# Shaping a minibinder against the phosphatase NudJ

An arginine on a strand of the bacterial phosphatase NudJ offered a binder both a charged side chain to pair with and a backbone to hydrogen-bond to. An 86-residue minibinder directed at this site was altered by successive swaps, with each variant built on the current lead and compared with it. All structures were computer models, and the effects on binding were predicted from those models rather than measured.

Target sequence: MSNQAEQSATSHARMEARLTVAALVQWQGRFLVVEEEIKGLRRFNQPAGHVEQGENLLEAACRELKEETGLTAMPTAWLGTYLFKPADSDATYVRTAIIFDLEKAPGQHHPEDPDGDVLACHWLTLEEIAECKPALRSPLVWQCIQDYLAGTRLPLSALKAFI

Starting binder: MSLYDEIVRELRRRGLRPSPDALEVIRRLASGEYNYVWAEGALEWLVFDKKITPEQYKLIKDVMLEAVKARGIPLDDLEEQIRRHR

Computed backbone of the complex, before any changes:
């Protein structure tokens, strides 16, 4: 019997957490943003998703970037790890954002997961993103961009997995 | 009854007197400046900024959604909303 099942039945034992990753990608002043449809509503997000069994955080981030946008790029820094509890959810998202660098212009690319929630990819300026703040998946989308612009860069070597 | 008055009246019936910040979101929804997606997102920013509680957010968004659906108003037009707010 898993202790997690018994502990999740008590309201005071442990938070319910969802381990996720996100890809922050910038090219010439534009940020990679995906348009996703969740529960019939369209939102903008960084390419992002849950960590799957057997993946480390970098593997998950690379996979989500590829699945949701068709891009393969080099992860270069850990931007940050953010806890966020949506107002209408009992779950807390643990979002680890990874910075990816492009060596050249991204070219044409599109979502590669036909069963996924991502409808389209956009390269938006900061001003365009600021103008659509209410359409962002969460305030974390904005926070990640602000931290990136502030120069936050943490070493990828600090993201370790023993799974 | 206007969409604005319908929403505010229903919120008061359910025990909530919306703050000025929440009333502004409702007004923009009712005028068509916001669609539902934009209005719901603006409310979430109010929670993030601690101007309304999560409980107030849940009630307001539910009442707004009920009212918009009852009138057959589309929930989103993301491209149009981007154009309006450029």
């Amino acid at each position: 019997m898993s202790n997690q099942a018994e502990q999740s039945a008590t309201s005071h034992a442990r938070m319910e957490a969802r381990l996720t990753v996100a890809a922050l990608v910038q090219w010439q002043g534009r940020f990679l943003v995906v348009e996703e449809e969740i529960k019939g509503l369209r939102r903008f997000n960084q390419p992002a998703g849950h960590v799957e069994q057997g993946e480390n955080l970098l593997e998950a981030a690379c996979r989500e970037l590829k699945e949701e946008t068709g891009l393969t790029a080099m992860p270069t820094a850990w931007l940050g790890t953010y806890l966020f509890k949506p107002a209408d959810s009992d779950a807390t998202y643990v979002r680890t954002a990874i910075i990816f660098d492009l060596e050249k212009a991204p070219g044409q690319h599109h979502p590669e997961d036909p069963d996924g929630d991502v409808l389209a990819c956009h390269w938006l300026t900061l001003e365009e993103i600021a103008e659509c703040k209410p359409a962002l998946r969460s305030p974390l989308v904005w926070q990640c961009i602000q931290d990136y612009l502030a120069g936050t860069r943490l070493p990828l070597s600090a993201l370790k997995a023993f799974i | 009854m206007s969409l604005y008055d319908e929403i505010v009246r229903e919120l008061r019936r359910r025990g909530l007197r919306p703050s000025p910040d929440a009333l502004e979101v409702i007004r923009r929804l009712a005028s068509g400046e916001y669609n539902y997606v934009w209005a719901e997102g603006a409310l979430e920013w109010l929670v993030f900024d601690k101007k309304i509680t999560p409980e107030q957010y849940k009630l307001i968004k539910d009442v707004m959604l009920e009212a918009v659906k009852a009138r057959g108003i589309p929930l989103d037009d993301l491209e149009e909303q981007i154009r309006r707010h450029r």

That arginine was target R43. In the starting model, binder E40 formed a salt bridge with it, while binder V37 lay against it and hydrogen-bonded to it through the backbone. From the same helix, helix 3, binder W38 covered target C132, P134 and A135, and binder W45 rested on target K133, P139 and W142. Binder helix 4 faced the target loop carrying A87 and D88, and helix 5 reached target F44.

## The binder's C-terminal end

The first variant, H85→R, left predicted affinity about the same. The histidine, in binder helix 5, only grazed target E131, and the arginine did likewise, forming no salt bridge despite its complementary charge. Elsewhere, binder L75 left target L41, and binder E79 came near the similarly charged target E35. The starting design remained the current lead.

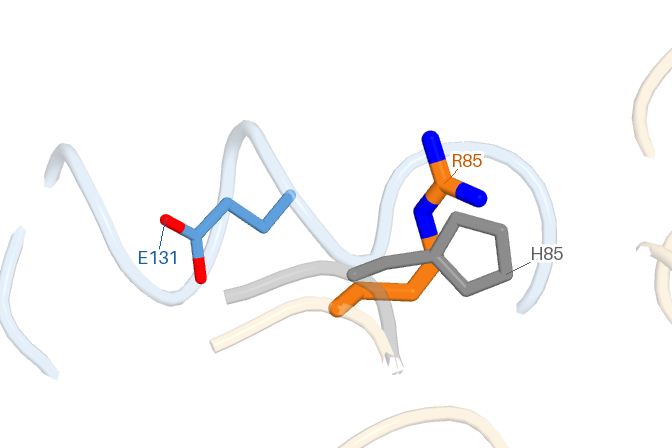
The H85→R swap beside target E131, with the old side chain in gray, the new one in orange and the target residue in blue. Throughout, dashed lines are the polar contacts of just the one model drawn; some don't hold up in repeat predictions, and the text doesn't count them.

With R86→H, predicted affinity again held steady. The binder's terminal arginine had no lasting contact with the target, and the histidine merely brushed target E131. This position appeared too peripheral to matter much, and the swap was not kept.

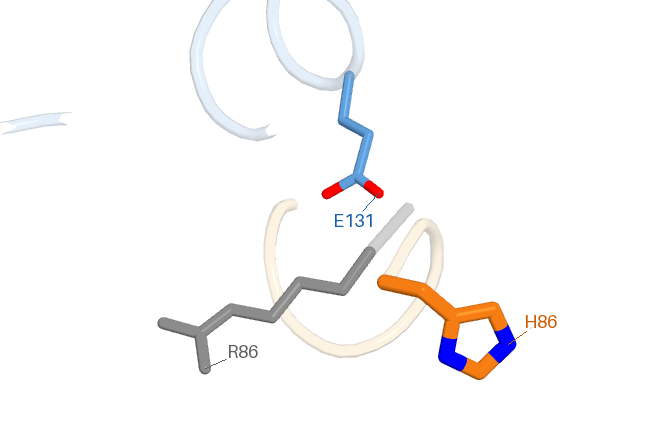
Binder swap R86→H, shown with target E131.

## The patch around target P134 and its flanks

Making W38→F and K61→R together increased predicted affinity. In binder helix 3, phenylalanine covered target C132, P134 and A135 as tryptophan had, so a smaller ring could still span this largely nonpolar patch. In helix 4, binder K61 had simply leaned on target D88, whereas arginine, with its broad charged tip, formed a salt bridge there. Binder V37 also stopped packing against target R43. The salt bridge was a plausible source of the gain, but neither swap was tested alone. Both entered the current lead.

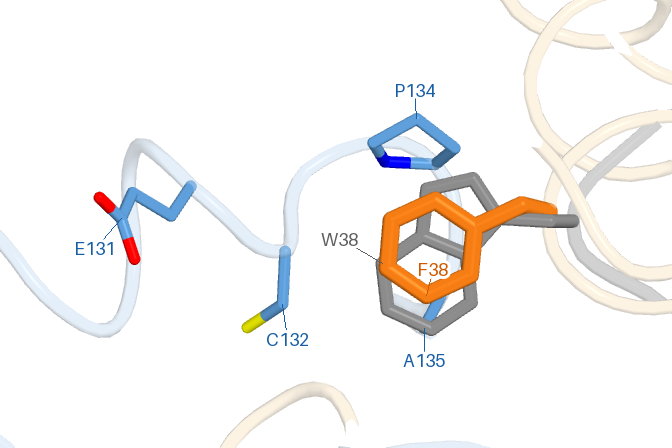
The W38→F swap with target E131, C132, P134 and A135.

Predicted affinity decreased sharply with G41→W. This glycine in binder helix 3 had lain just within reach of target R43 and P134. With tryptophan there, the binder could not be placed reliably, so no new contacts could be read. Most likely the large ring had no room where the helix ran close to the target. The glycine stayed.

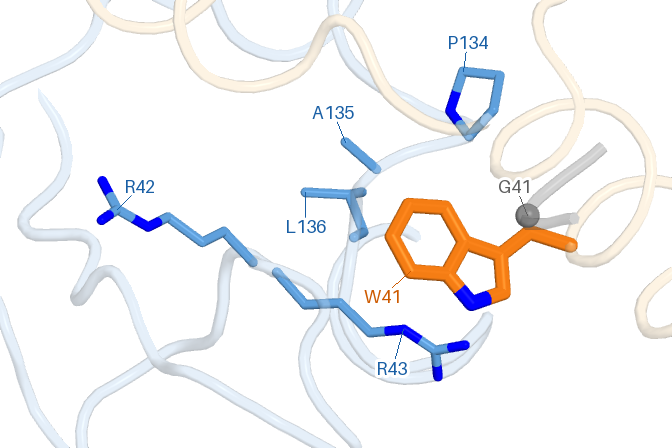
Binder swap G41→W among target R42, R43, P134, A135 and L136.

The swap I82→V made little difference to predicted affinity. Isoleucine in binder helix 5 had nestled against target F44, while valine, one carbon shorter, only skimmed target F44 and C132. Loosening this hydrophobic contact apparently cost little, but the current lead kept I82.

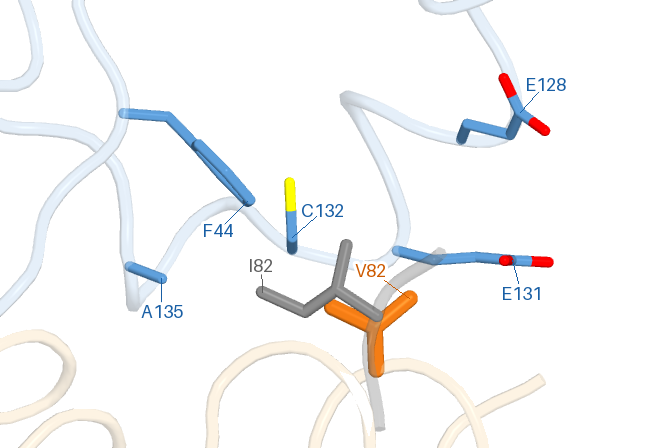
The I82→V swap with target F44, E128, E131, C132 and A135.

F38→E decreased predicted affinity. Where the binder's ring had covered target C132, P134 and A135, glutamate made only glancing contact with P134 and A135. A carboxylate is costly to remove from water and was probably a poor partner for this surface. The interface also shifted: binder Y34 met target P134, binder V37 regained its packing on target R43, and binder E44 hydrogen-bonded to the backbone of target A87, from which binder V47 and P54 withdrew. The new contacts did not make up the loss, and F38 was retained.

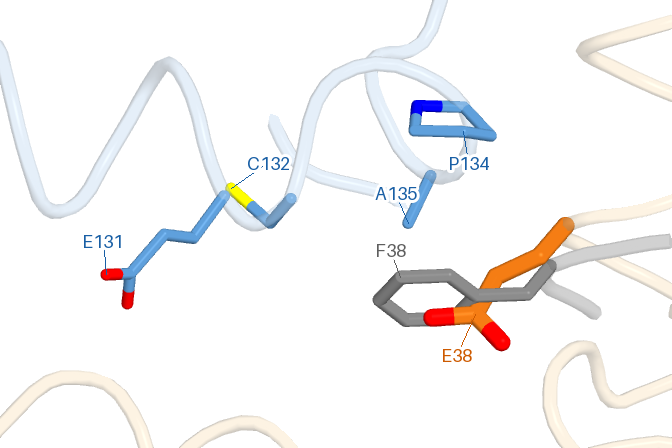
Binder swap F38→E next to target E131, C132, P134 and A135.

After E40→D, predicted affinity was essentially unchanged. Either acid reached from binder helix 3 to form a salt bridge with target R43, suggesting that the pairing tolerated a shorter side chain. The current lead kept its glutamate.

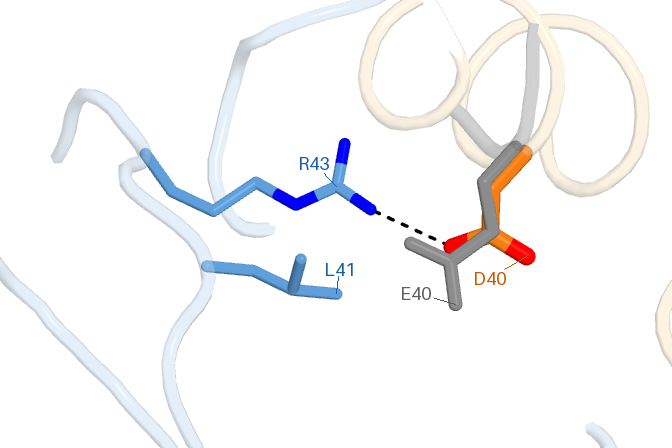
The E40→D swap alongside target L41 and R43.

The variant carrying F38→S showed a large decrease in predicted affinity. Without the binder's ring over target C132, P134 and A135, modelling found no dependable bound arrangement. Serine is small and polar, and together with the glutamate result this suggested that the patch needed a sizeable hydrophobic cover. The swap was discarded.

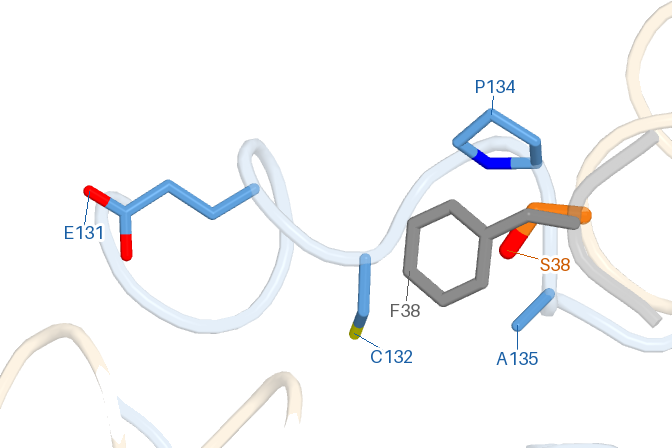
Binder swap F38→S, drawn with target E131, C132, P134 and A135.

## The strand at target R43 and the binder's periphery

V37→G increased predicted affinity greatly. Valine in binder helix 3 had pressed against target L41 and made a backbone hydrogen bond to target R43. Glycine gave up the packing but kept the hydrogen bond, and D76, in a binder loop, now settled against target L41. Removing the branched side chain may have let the helix and loop fit the target strand more comfortably, even though glycine usually destabilizes helices. This variant became the current lead.

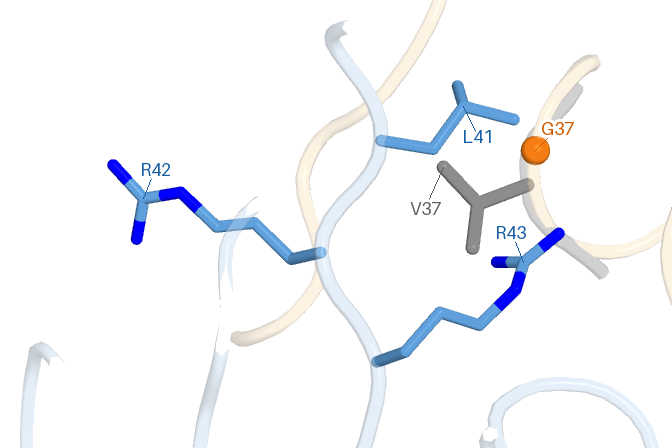
The V37→G swap with target L41, R42 and R43.

Predicted affinity stayed level with P54→G. Proline in binder helix 4 had rested on target A87, which glycine hardly reached. Binder V47 also lost touch with A87, and binder F48 with target F84. These contacts seemed to contribute little, and the swap was not carried forward.

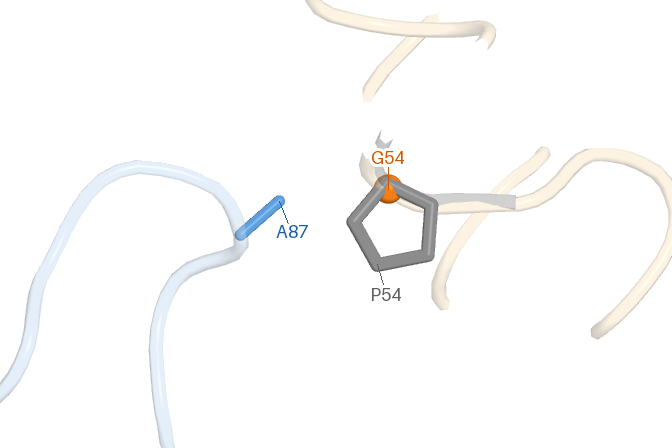
Binder swap P54→G near target A87.

R28→K brought no appreciable change in predicted affinity. The swap preserved a positive charge in binder helix 2, where neither side chain made sustained contact with the target. Binder F48 again parted from target F84, at no evident cost. The current lead was left as it stood.

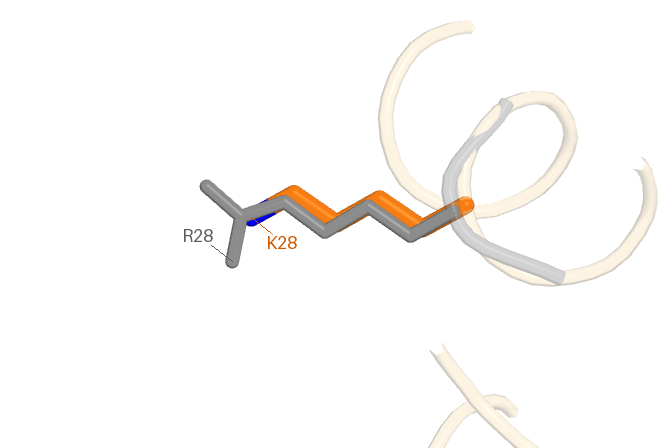
The R28→K swap, with no target residue near enough to draw.

A steep decrease in predicted affinity followed E40→P. The binder's glutamate had formed a salt bridge with target R43, whereas proline scarcely met it. Proline also lacks a backbone amide hydrogen and can distort a helix. Since aspartate had been tolerated, lost charge, altered backbone shape or both could have been responsible. E40 remained.

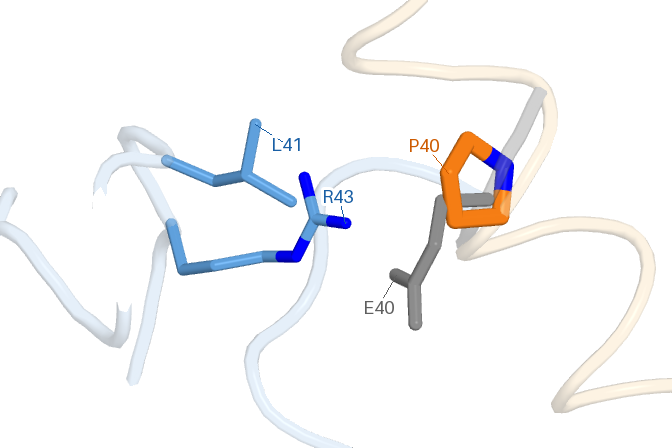
Binder swap E40→P beside target L41 and R43.

H85→R, now made on the current lead, left predicted affinity much as it was. This time the arginine in binder helix 5 hydrogen-bonded to the backbone of target E131, which histidine had only grazed, while binder F48 lost contact with target F84. Hydrogen bonds at an interface's edge compete with water, which may explain the lack of benefit. The swap was not adopted.

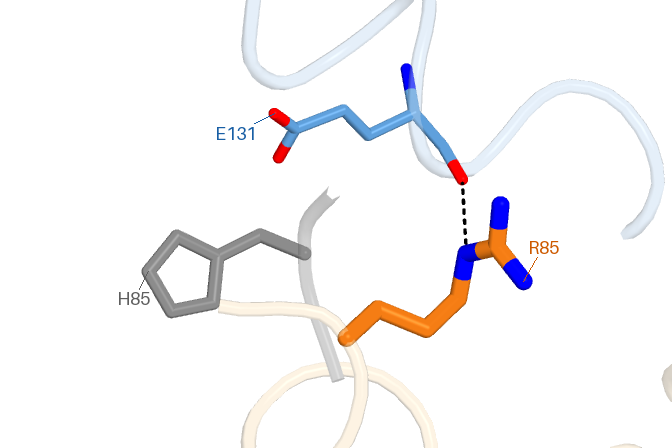
The H85→R swap, shown with target E131.

Combining G37→D with H85→R decreased predicted affinity substantially. Binder R85, like the histidine, only brushed target E131, and because that swap had been neutral alone, the aspartate was the likely cause. Binder D37 looked well connected: it kept the backbone hydrogen bond to target R43 and added a salt bridge with it, packing against target L41 and a hydrogen bond to the backbone of target R42. However, binder D76 lost its own packing on L41 and its bond to the R42 backbone. Like valine, aspartate seemed to keep D76 off L41, perhaps here repelling it by charge as well. Neither swap was kept.

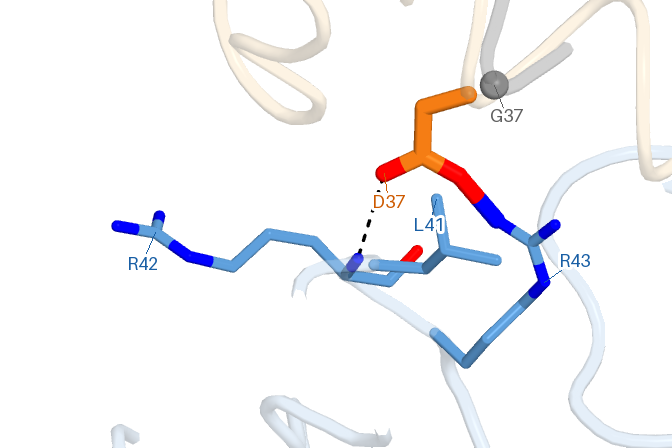
Binder swap G37→D with target L41, R42 and R43.

With N35→L, predicted affinity increased. Neither asparagine nor leucine, in the binder loop just before helix 3, held a persistent contact with the target. Binder Y57 did recover the packing against target D88 seen in the starting model, but the contacts did not explain the gain. The swap joined the current lead.

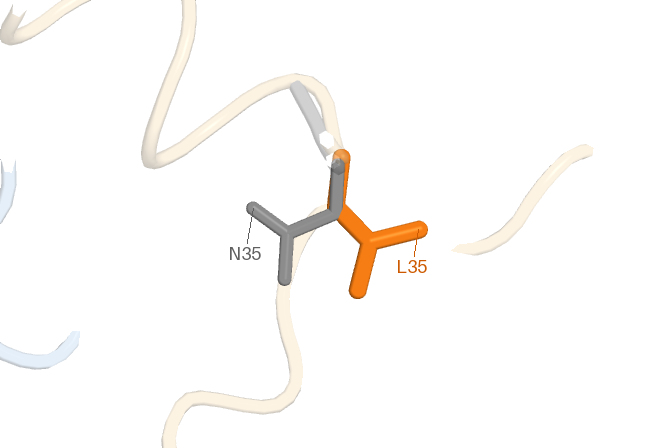
The N35→L swap, with no target residue close enough to be shown.

## The whole interface

The best design carried N35→L, V37→G, W38→F and K61→R, and its predicted affinity was far higher than that of the starting binder. Its interface was modelled with confidence.

Final binder: MSLYDEIVRELRRRGLRPSPDALEVIRRLASGEYLYGFAEGALEWLVFDKKITPEQYKLIRDVMLEAVKARGIPLDDLEEQIRRHR

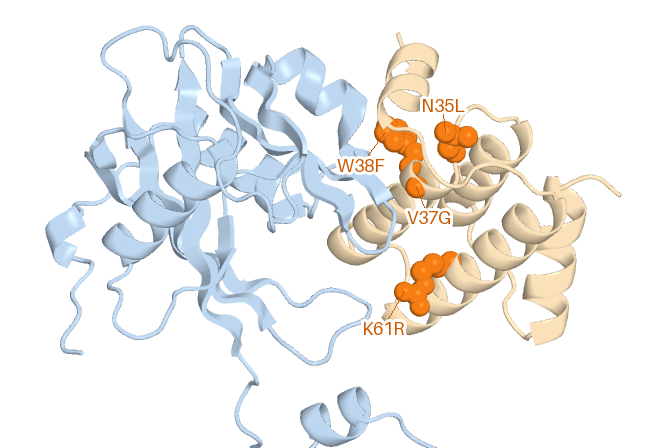
The final complex, with the target in pale blue, the binder in pale orange and the side chains that differ from the start as orange spheres.

The predictions favored a binder anchored by helix 3. Facing the target's L41–R43 strand, they preferred glycine at binder position 37, an acid of either length at 40 to pair with target R43, and room for binder D76 to meet target L41 and R42. Over target C132, P134 and A135, they favored an aromatic ring at binder position 38, with glycine left at 41. Binder W45 stayed against target K133, P139 and W142, though its importance was never tested.

Leucine at binder position 35 was favored for unclear reasons, and arginine at 61, opposite target D88, was supported only in combination with F38. The swaps tried at binder positions 28, 54, 82, 85 and 86 mattered little. The choices to avoid, by these predictions, all lay in binder helix 3: valine or aspartate at 37, a small polar or acidic residue at 38, proline at 40 and a bulky ring at 41.